Mutating an antibody Fv against an archaeal flagellar protein

An aspartate sat at the heart of the site, on a helix, with two glutamates nearby and an exposed phenylalanine to one side. It belonged to the target, the putative archaeal flagellar protein D/E of Halolamina pelagica, or possibly one domain of it.

Target sequence: MLLETIPDGYAGEVLVMEWLATLMERSGPAGAFRAVDYYENVGWISPTVEQRLVDVIGGPALDVFVDPTQPREPTAEEHAVSHEYLRVMARMNEI

Starting Fv: VH: EVQLQQSGAELVKPGASVKLSCTASGFSIIDYVMHWVKQRPEQGLEWIGRINPDVGNARYDPKFQGKATITADTSSNSAYLQVSSLTSEDTAVYYCAREDPDLYAMDYWGQGTSVTVSS VL: DIQMTQTTSSLSASLGDRVTISCRASQDIYGFSNWYQQKPDGTVKLLIYYASNLASGVPSRFSGSGSGTDYSLTISNLEQEDVATYFCQQSLISARTFGGGTKLEIK

The two are predicted to dock like this:
């Protein structure tokens, strides 16, 4: 398990919003939901983190324009970017 | 041809455990998520849990946590469900299904295994 | 967890009819809804994935729709082989929970 919980506090919230905005811009909302499900499936995130990320993607706080006619699966490069965000947050939890 | 062949019917006593098998042909389970689903007589489908055979990461519905154990063996291309401490509530048909990673849906199902718990 | 509710447990309809089966999620599932058909012999098949996409080999008289919390399966021009129980499922989160099912009979 790479990330069991989202870091408490404002810095963790900002990092999550930055990461998910980037993911949604490239893969759309549908792609972001699929990526989060995949990350839980492969053990990168806990079920608690999965539910929290799903709520952020669907919530009003993350208003990212995407082309609704061009949703796509995240690429291997995008998954590598996601993994780096998760590693950073895991280190924040160790402080 | 994609197929999921499940092990045969089981008649077991309360308090015992049972281990059911699901063997895939026409695809490798390492590339898919494998699910187990319970259906009691005259009841609906109930998701038990799933395993990613590549990682070995299993997840369960809270109702089955500690009751069910899902494992996979990629060398035999098989998934397994163990149900412990059997009661009459465990009398059911148990299905395995694969989830297509692009569809996020269970596109192929096994034929089901009937388990009867009888004293 | 996300609960899926099918309030209609059984339906009776005539050959050639158009029927609609409803499903409601306990939260927004953003189109991540699937539909399955279980024949009387126990055989289960995928019909619809991601709310409205027809699975391979499924007749075009089956269709899915919905958004938010409300999803539906429509069967047009009912045939005898459509006698089955129909289940919705959410696929938003890894716990792939099912609705309670709707049994379809032909009178």
């Amino acid at each position: 398990m790479l990330l069991e919980t989202i870091p408490d506090g404002y810095a963790g919230e900002v990092l999550v919003m930055e990461w998910l905005a980037t993911l949604m811009e490239r893969s759309g909302p549908a792609g972001a939901f699929r990526a989060v499900d995949y990350y839980e499936n492969v053990g990168w995130i806990s079920p608690t983190v999965e539910q929290r990320l799903v709520d952020v993607i669907g919530g009003p706080a993350l208003d990212v324009f995407v082309d609704p006619t061009q949703p796509r699966e995240p690429t291997a490069e995008e998954h590598a970017v996601s993994h780096e965000y998760l590693r950073v947050m895991a280190r924040m939890n160790e402080i | 041809e994609v197929q999921l062949q499940q092990s045969g019917a089981e008649l077991v006593k309360p308090g015992a455990s049972v281990k059911l098998s699901c063997t895939a042909s026409g695809f490798s389970i390492i590339d898919y998520v494998m699910h187990w689903v319970k259906q009691r007589p005259e009841q609906g489908l109930e998701w038990i849990g799933r395993i990613n055979p590549d990682v070995g990461n299993a997840r369960y519905d809270p109702k089955f946590q500690g009751k069910a154990t899902i494992t996979a063996d990629t060398s035999s291309n098989s998934a397994y469900l163990q149900v412990s401490s059997l009661t009459s509530e465990d009398t059911a048909v148990y299905y395995c299904a694969r989830e297509d990673p692009d569809l996020y849906a269970m596109d192929y199902w096994g034929q089901g295994t009937s388990v009867t718990v009888s004293s | 967890d996300i609960q899926m509710t099918q309030t209609t447990s059984s339906l009776s309809a005539s050959l050639g009819d158009r029927v609609t089966i409803s499903c409601r999620a306990s939260q927004d599932i953003y189109g991540f809804s699937n539909w399955y058909q279980q024949k009387p012999d126990g055989t289960v098949k995928l019909l619809i994935y991601y709310a409205s996409n027809l699975a391979s080999g499924v007749p075009s008289r089956f269709s899915g729709s919905g958004s938010g919390t409300d999803y539906s399966l429509t069967i047009s021009n009912l045939e005898q082989e459509d006698v089955a129980t129909y289940f919705c499922q959410q696929s938003l989160i890894s716990a792939r929970t099912f609705g309670g099912g709707t049994k379809l009979e032909i009178k």

All structures and outcomes here were predicted by a model, and none was verified by experiment. H: and L: mark the antibody's heavy and light chains, unprefixed residues are the target's, and numbering is sequential along each chain.

At the start, the acidic Asp37, Glu40 and Glu50 faced H:Arg50, H:Arg59 and L:Arg96. Light-chain hydrophobic residues surrounded Phe33, while CDR-H2 lay against Asn41 and Val42. This design was the first incumbent, the best so far, against which variants were judged.

Engineered into the incumbent, H:Asn57 to Asp, H:Asp102 to Ser, L:Tyr30 to Gln and L:Tyr50 to Leu were predicted to loosen binding greatly, leaving no reliable pose. H:Asn57 had hydrogen-bonded to the backbone of Glu40 and Asn41, and L:Tyr30 had lain against Phe33 and Gly58. A new carboxylate near Glu40 and a missing ring could have outweighed any relief of repulsion between H:Asp102 and Glu73.

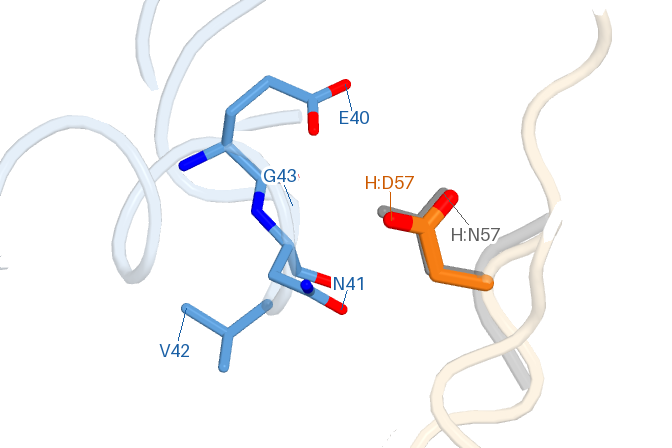
H:Asn57 to Asp near Glu40 and Asn41, laid onto the incumbent's pose, with the old side chain gray, the new one orange and target residues blue. Only one of the repeated predictions is pictured each time, with dashes for its possible hydrogen bonds; only those that persist from model to model count as bonds in the text.

A quick pass on H:Asn52 to Leu, H:Tyr104 to Leu, L:Ile93 to Tyr and L:Ser94 to Leu gave much weaker predicted binding, with no settled pose. L:Ser94 had hydrogen-bonded to Glu40 through its side chain, which leucine cannot do, and H:Tyr104 had rested on Arg34 and Asp37. No single culprit could be identified.

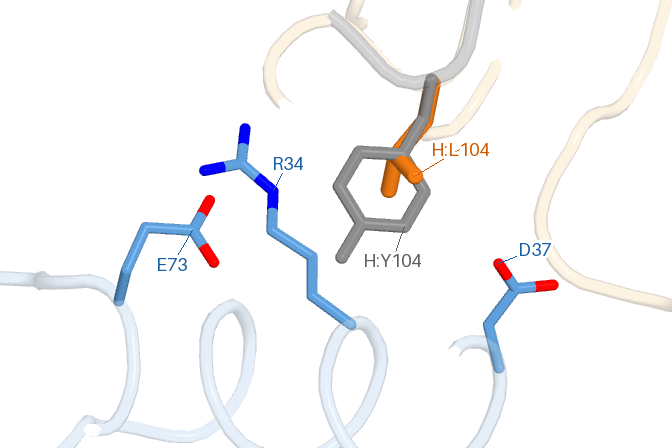
H:Tyr104 to Leu near Arg34 and Asp37, laid onto the incumbent's pose.

For L:Arg96 to Thr alone, the computed consequence was a large loss of binding. This CDR-L3 arginine had formed a salt bridge with Asp37, and without it the model could not place the antibody with confidence. Threonine is short and neutral, so it presumably left the aspartate uncompensated.

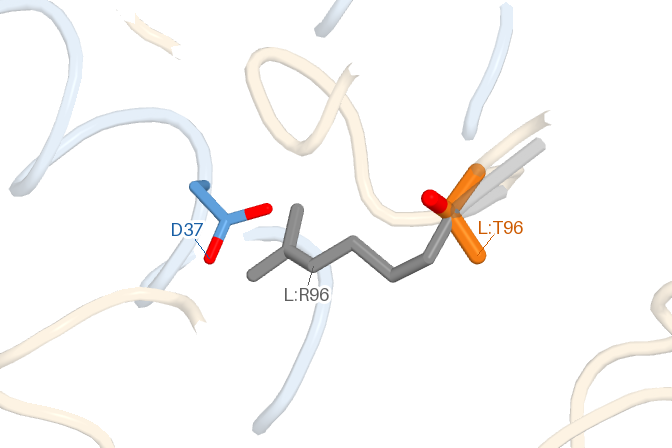
L:Arg96 to Thr opposite Asp37, laid onto the incumbent's pose.

Introduced into CDR-H2, H:Asp54 to Glu was predicted to leave binding about the same. Neither residue made lasting contact with the target, so an extra methylene with the same charge had little to alter. The incumbent stayed.

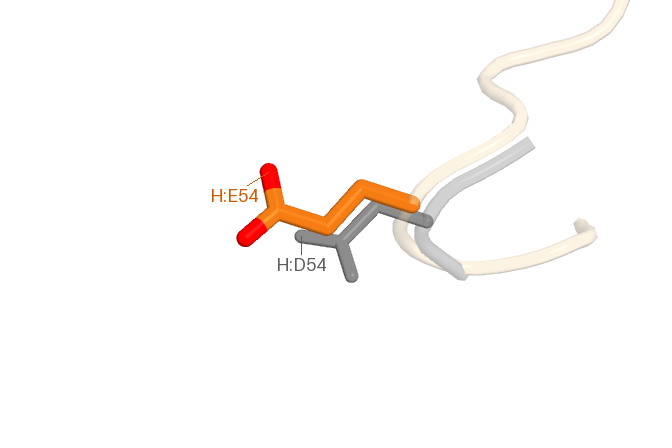
H:Asp54 to Glu, with no target residue near enough to draw.

The combination of H:Arg50 to Tyr, L:Gln27 to Leu, L:Phe32 to Tyr and L:Leu92 to Val seemed in the model to hurt binding badly, and gave no trustworthy pose. It removed the salt bridge from H:Arg50 to Glu40 and altered two neighbors of Phe33: L:Phe32, which also touched Ala30 and Arg34, and L:Leu92, which also touched Val54. Either disturbance might have sufficed.

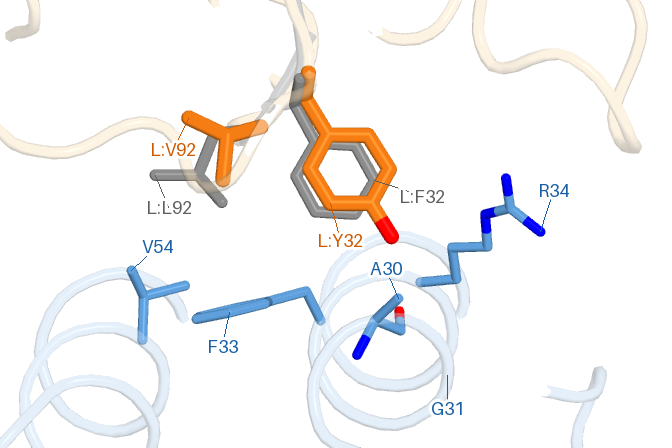
L:Phe32 to Tyr and L:Leu92 to Val near Ala30, Phe33 and Val54, laid onto the incumbent's pose.

With H:Arg50 to Thr, H:Arg59 to Tyr, H:Tyr104 to Glu and L:Gln27 to Thr, the expected result was a large loss. The pose became uncertain. Both arginines that had paired with Glu40 were gone, and a glutamate replaced the ring beside Asp37, probably a poor exchange against so acidic a surface.

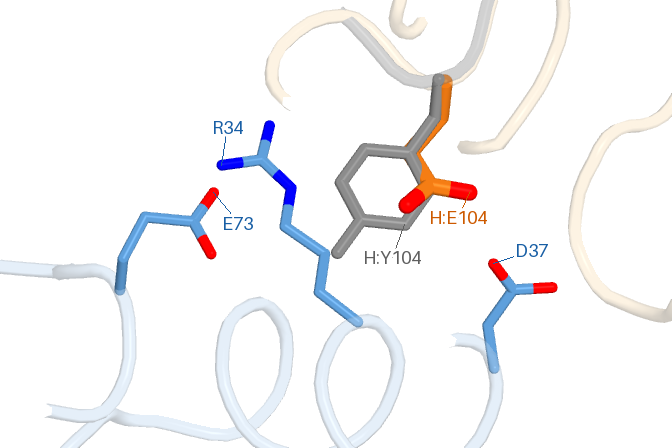
H:Tyr104 to Glu near Arg34, Asp37 and Glu73, laid onto the incumbent's pose.

Built into the incumbent, H:Val33 to Leu, H:Asn57 to Thr, L:Phe32 to Ser and L:Ile93 to Met sharply weakened predicted binding. No dependable pose emerged. Serine could hardly cover the surface that L:Phe32 had, and threonine may have fallen short of the backbone that H:Asn57 had bonded to.

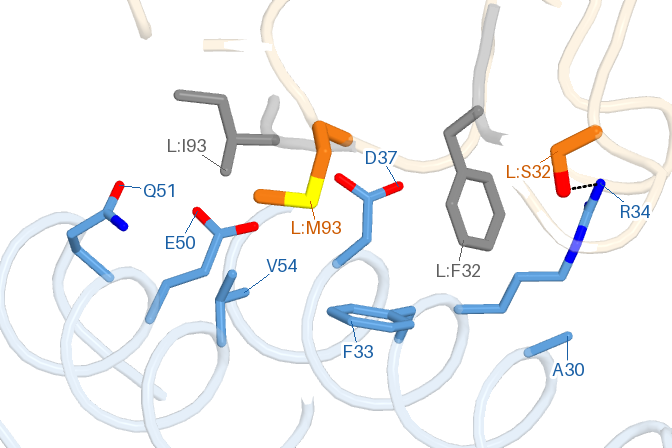
L:Ile93 to Met and L:Phe32 to Ser with Phe33, Arg34, Glu50 and Val54.

A look at H:Arg50 to His, H:Asn57 to Asp, L:Phe32 to Pro and L:Ser94 to Pro indicated far poorer modelled binding, without a convincing pose. The backbone of L:Ser94 had hydrogen-bonded to Asp37 and Glu50, and proline has no amide hydrogen to donate. Histidine, being mostly neutral, was also an unlikely substitute in the Glu40 salt bridge.

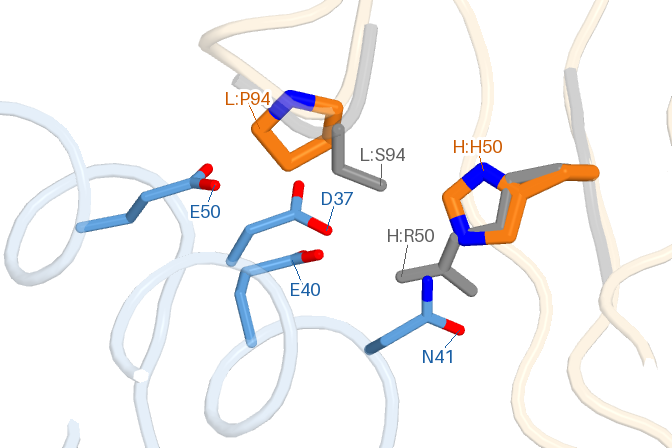
L:Ser94 to Pro and H:Arg50 to His near Asp37, Glu40 and Glu50, laid onto the incumbent's pose.

The computed effect of H:Arg50 to Gln, H:Asn57 to Gln, L:Tyr30 to Leu and L:Ile93 to His was a steep loss, and the pose was left in doubt. Glutamine can donate hydrogen bonds, but it lacks the charge that H:Arg50 had offered Glu40 and may have been too long at H:57. The simultaneous loss of the ring beside Phe33 prevented any firm attribution.

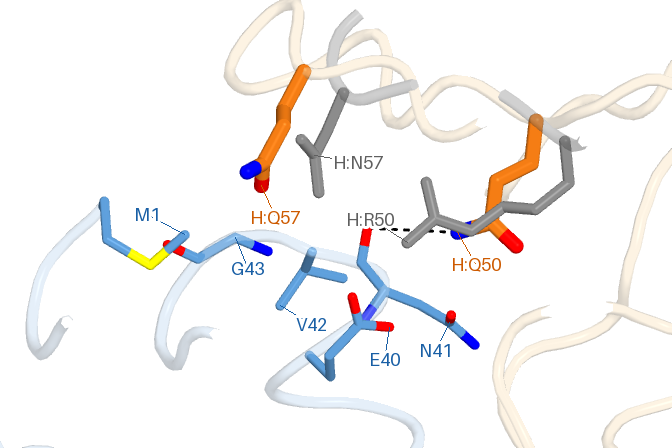
H:Asn57 to Gln and H:Arg50 to Gln with Glu40, Asn41 and Val42.

On its own, L:Phe32 to Leu was predicted to loosen binding severely. The CDR-L1 ring had spanned Ala30, Phe33 and Arg34, whereas the leucine variant found no secure pose. Hydrophobicity alone was apparently insufficient, and the breadth of a flat ring seemed to matter.

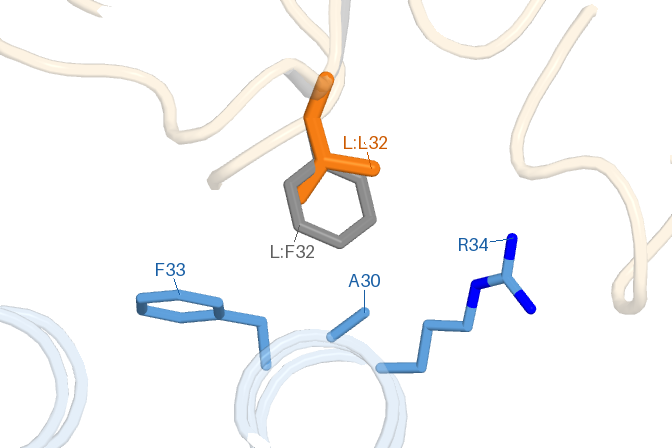
L:Phe32 to Leu near Ala30, Phe33 and Arg34, laid onto the incumbent's pose.

Tried singly, L:Tyr30 to Ile appeared to hurt modelled binding greatly and left the antibody's placement unresolved. Tyrosine had reached across Phe33 to Gly58. A shorter, branched side chain probably could not, a reading that also fitted the earlier glutamine and leucine variants.

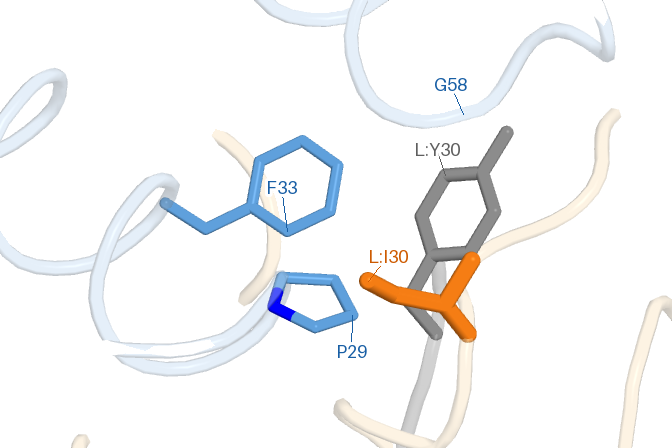
L:Tyr30 to Ile with Pro29, Phe33 and Gly58.

For H:Asn52 to Leu, H:Val55 to Trp, H:Asp102 to Thr and L:Arg96 to Asn, the prediction was a large loss, with no credible pose. Tryptophan may have crowded Val42, where a small valine had fitted. However, the variant also gave up the Asp37 salt bridge, and replacing that arginine had already been costly by itself.

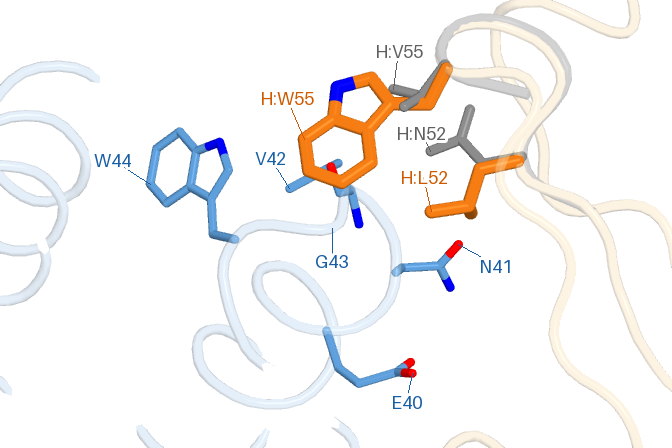
H:Val55 to Trp and H:Asn52 to Leu near Asn41 and Val42, laid onto the incumbent's pose.

Placed in CDR-H1, H:Val33 to Thr was predicted to tighten binding. Valine had only grazed Asn41, but threonine hydrogen-bonded to it, and H:Asn52 gained a hydrogen bond to the same residue. Swapping a methyl for a hydroxyl apparently gave the target's amide a polar partner without adding bulk. This variant became the incumbent.

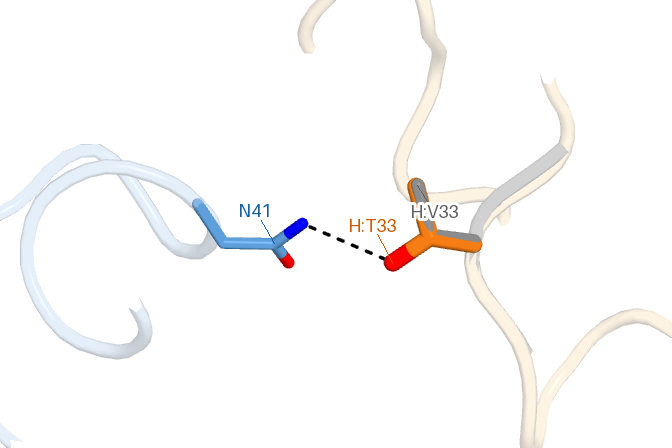
H:Val33 to Thr beside Asn41.

A pass on H:Thr33 to Arg, H:Arg50 to Lys, H:Asn57 to Lys and H:Tyr104 to Phe pointed to much weaker predicted binding and no clear pose. Long cationic side chains replaced two short ones that had hydrogen-bonded to Asn41. Extra positive charge was evidently not enough, perhaps because it came at the expense of fit.

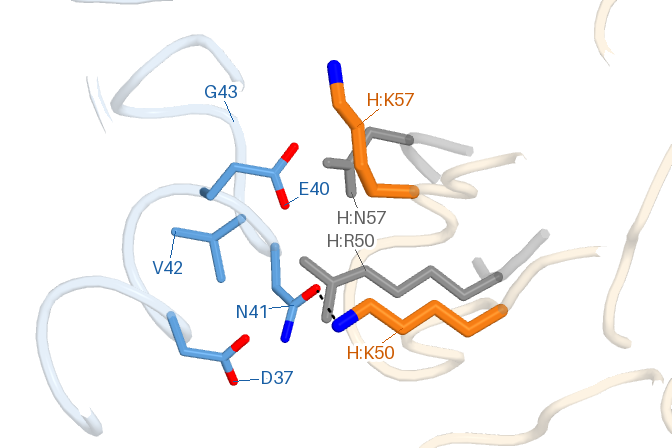
H:Arg50 to Lys and H:Asn57 to Lys with Asp37, Glu40 and Asn41.

For H:Val55 to Thr, H:Tyr104 to Asn, L:Ser33 to Leu and L:Ser52 to Asp, the computed consequence was a gain in binding. Where tyrosine had leaned on Arg34, H:Asn104 hydrogen-bonded to it, as did the backbone of H:Pro101. H:Thr55 kept the contact with Val42, neither mutated light-chain position steadily touched the target, and L:Tyr50 lost its contact with Pro71. The bonds to Arg34 offered a plausible explanation, but no mutation was isolated. All four passed into the new incumbent.

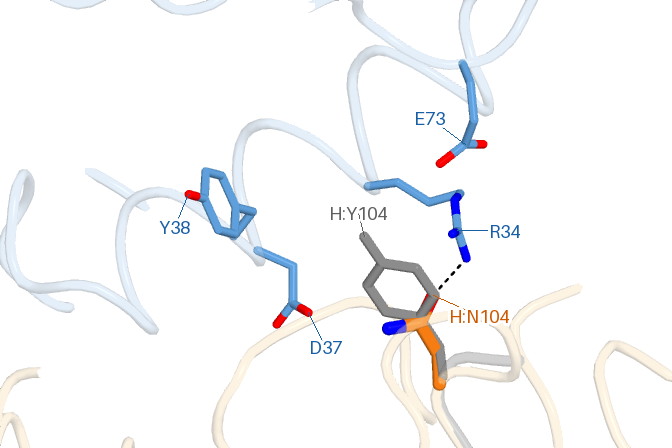
H:Tyr104 to Asn with Arg34, Asp37, Tyr38 and Glu73.

Engineered into this incumbent, H:Arg59 to Tyr was expected to loosen binding drastically. The arginine had lain along Glu40 and Pro47 and formed a salt bridge with Glu50. Tyrosine offered surface but no charge, which probably explained why no firm pose remained.

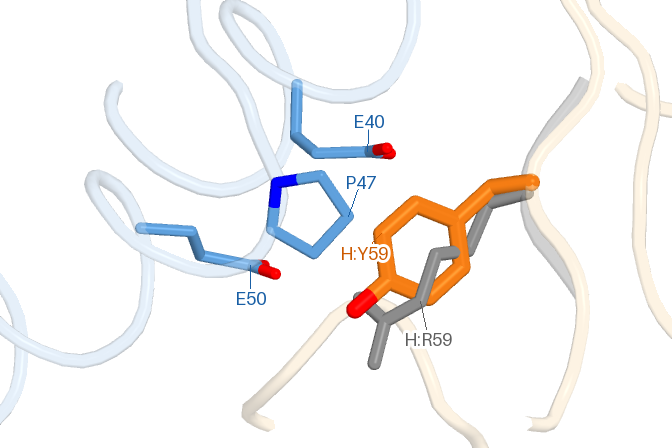
H:Arg59 to Tyr near Glu40, Pro47 and Glu50, laid onto the incumbent's pose.

Together, H:Arg50 to Lys, H:Asp102 to Ile, L:Ile93 to Ala and L:Arg96 to Ser seemed in the model to hurt binding heavily, leaving the pose undetermined. H:Arg50 had by then bridged both Asp37 and Glu40, an arrangement that lysine's single amino group would struggle to copy. The variant also lost the L:Arg96 salt bridge and shortened L:Ile93, which had touched Glu50 and Val54.

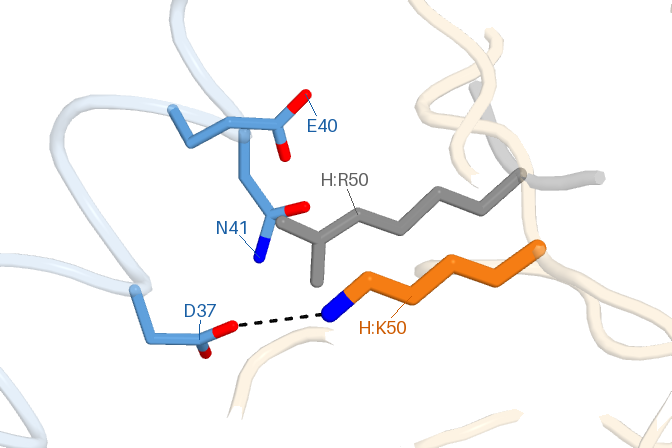
H:Arg50 to Lys with Asp37, Glu40 and Asn41.

The best design overall carried H:Val33 to Thr, H:Val55 to Thr, H:Tyr104 to Asn, L:Ser33 to Leu and L:Ser52 to Asp. Its predicted binding was far better than that of the start, although the modelled interface was only moderately confident.

Final Fv: VH: EVQLQQSGAELVKPGASVKLSCTASGFSIIDYTMHWVKQRPEQGLEWIGRINPDTGNARYDPKFQGKATITADTSSNSAYLQVSSLTSEDTAVYYCAREDPDLNAMDYWGQGTSVTVSS VL: DIQMTQTTSSLSASLGDRVTISCRASQDIYGFLNWYQQKPDGTVKLLIYYADNLASGVPSRFSGSGSGTDYSLTISNLEQEDVATYFCQQSLISARTFGGGTKLEIK

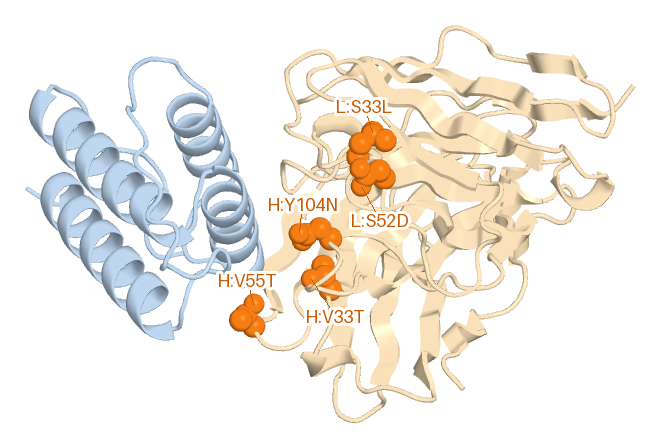
The final complex, with the target pale blue, the antibody pale orange and side chains that differ from the start as orange spheres.

The predictions favored arginines facing the acidic cluster: L:Arg96 for Asp37, H:Arg59 for Glu50 and, although it was never mutated alone, H:Arg50 for Asp37 and Glu40. Around Phe33 they favored aromatic rings at L:30 and L:32, supported by L:Leu92 and L:Ile93 against Val54. Asn41 was best served by small, neutral hydrogen-bonding residues, H:Thr33 above all, along with H:Asn52 and H:Asn57. The best design also had a small side chain at H:55 against Val42, serine at L:94 for Glu50 and asparagine at H:104 for Arg34, though their separate contributions remained unknown. The clearest things to avoid were neutralizing L:Arg96 or H:Arg59 and trading either CDR-L1 ring for an aliphatic side chain. On weaker evidence, the predictions also disfavored bulk around Asn41 and new carboxylates beside the acidic cluster.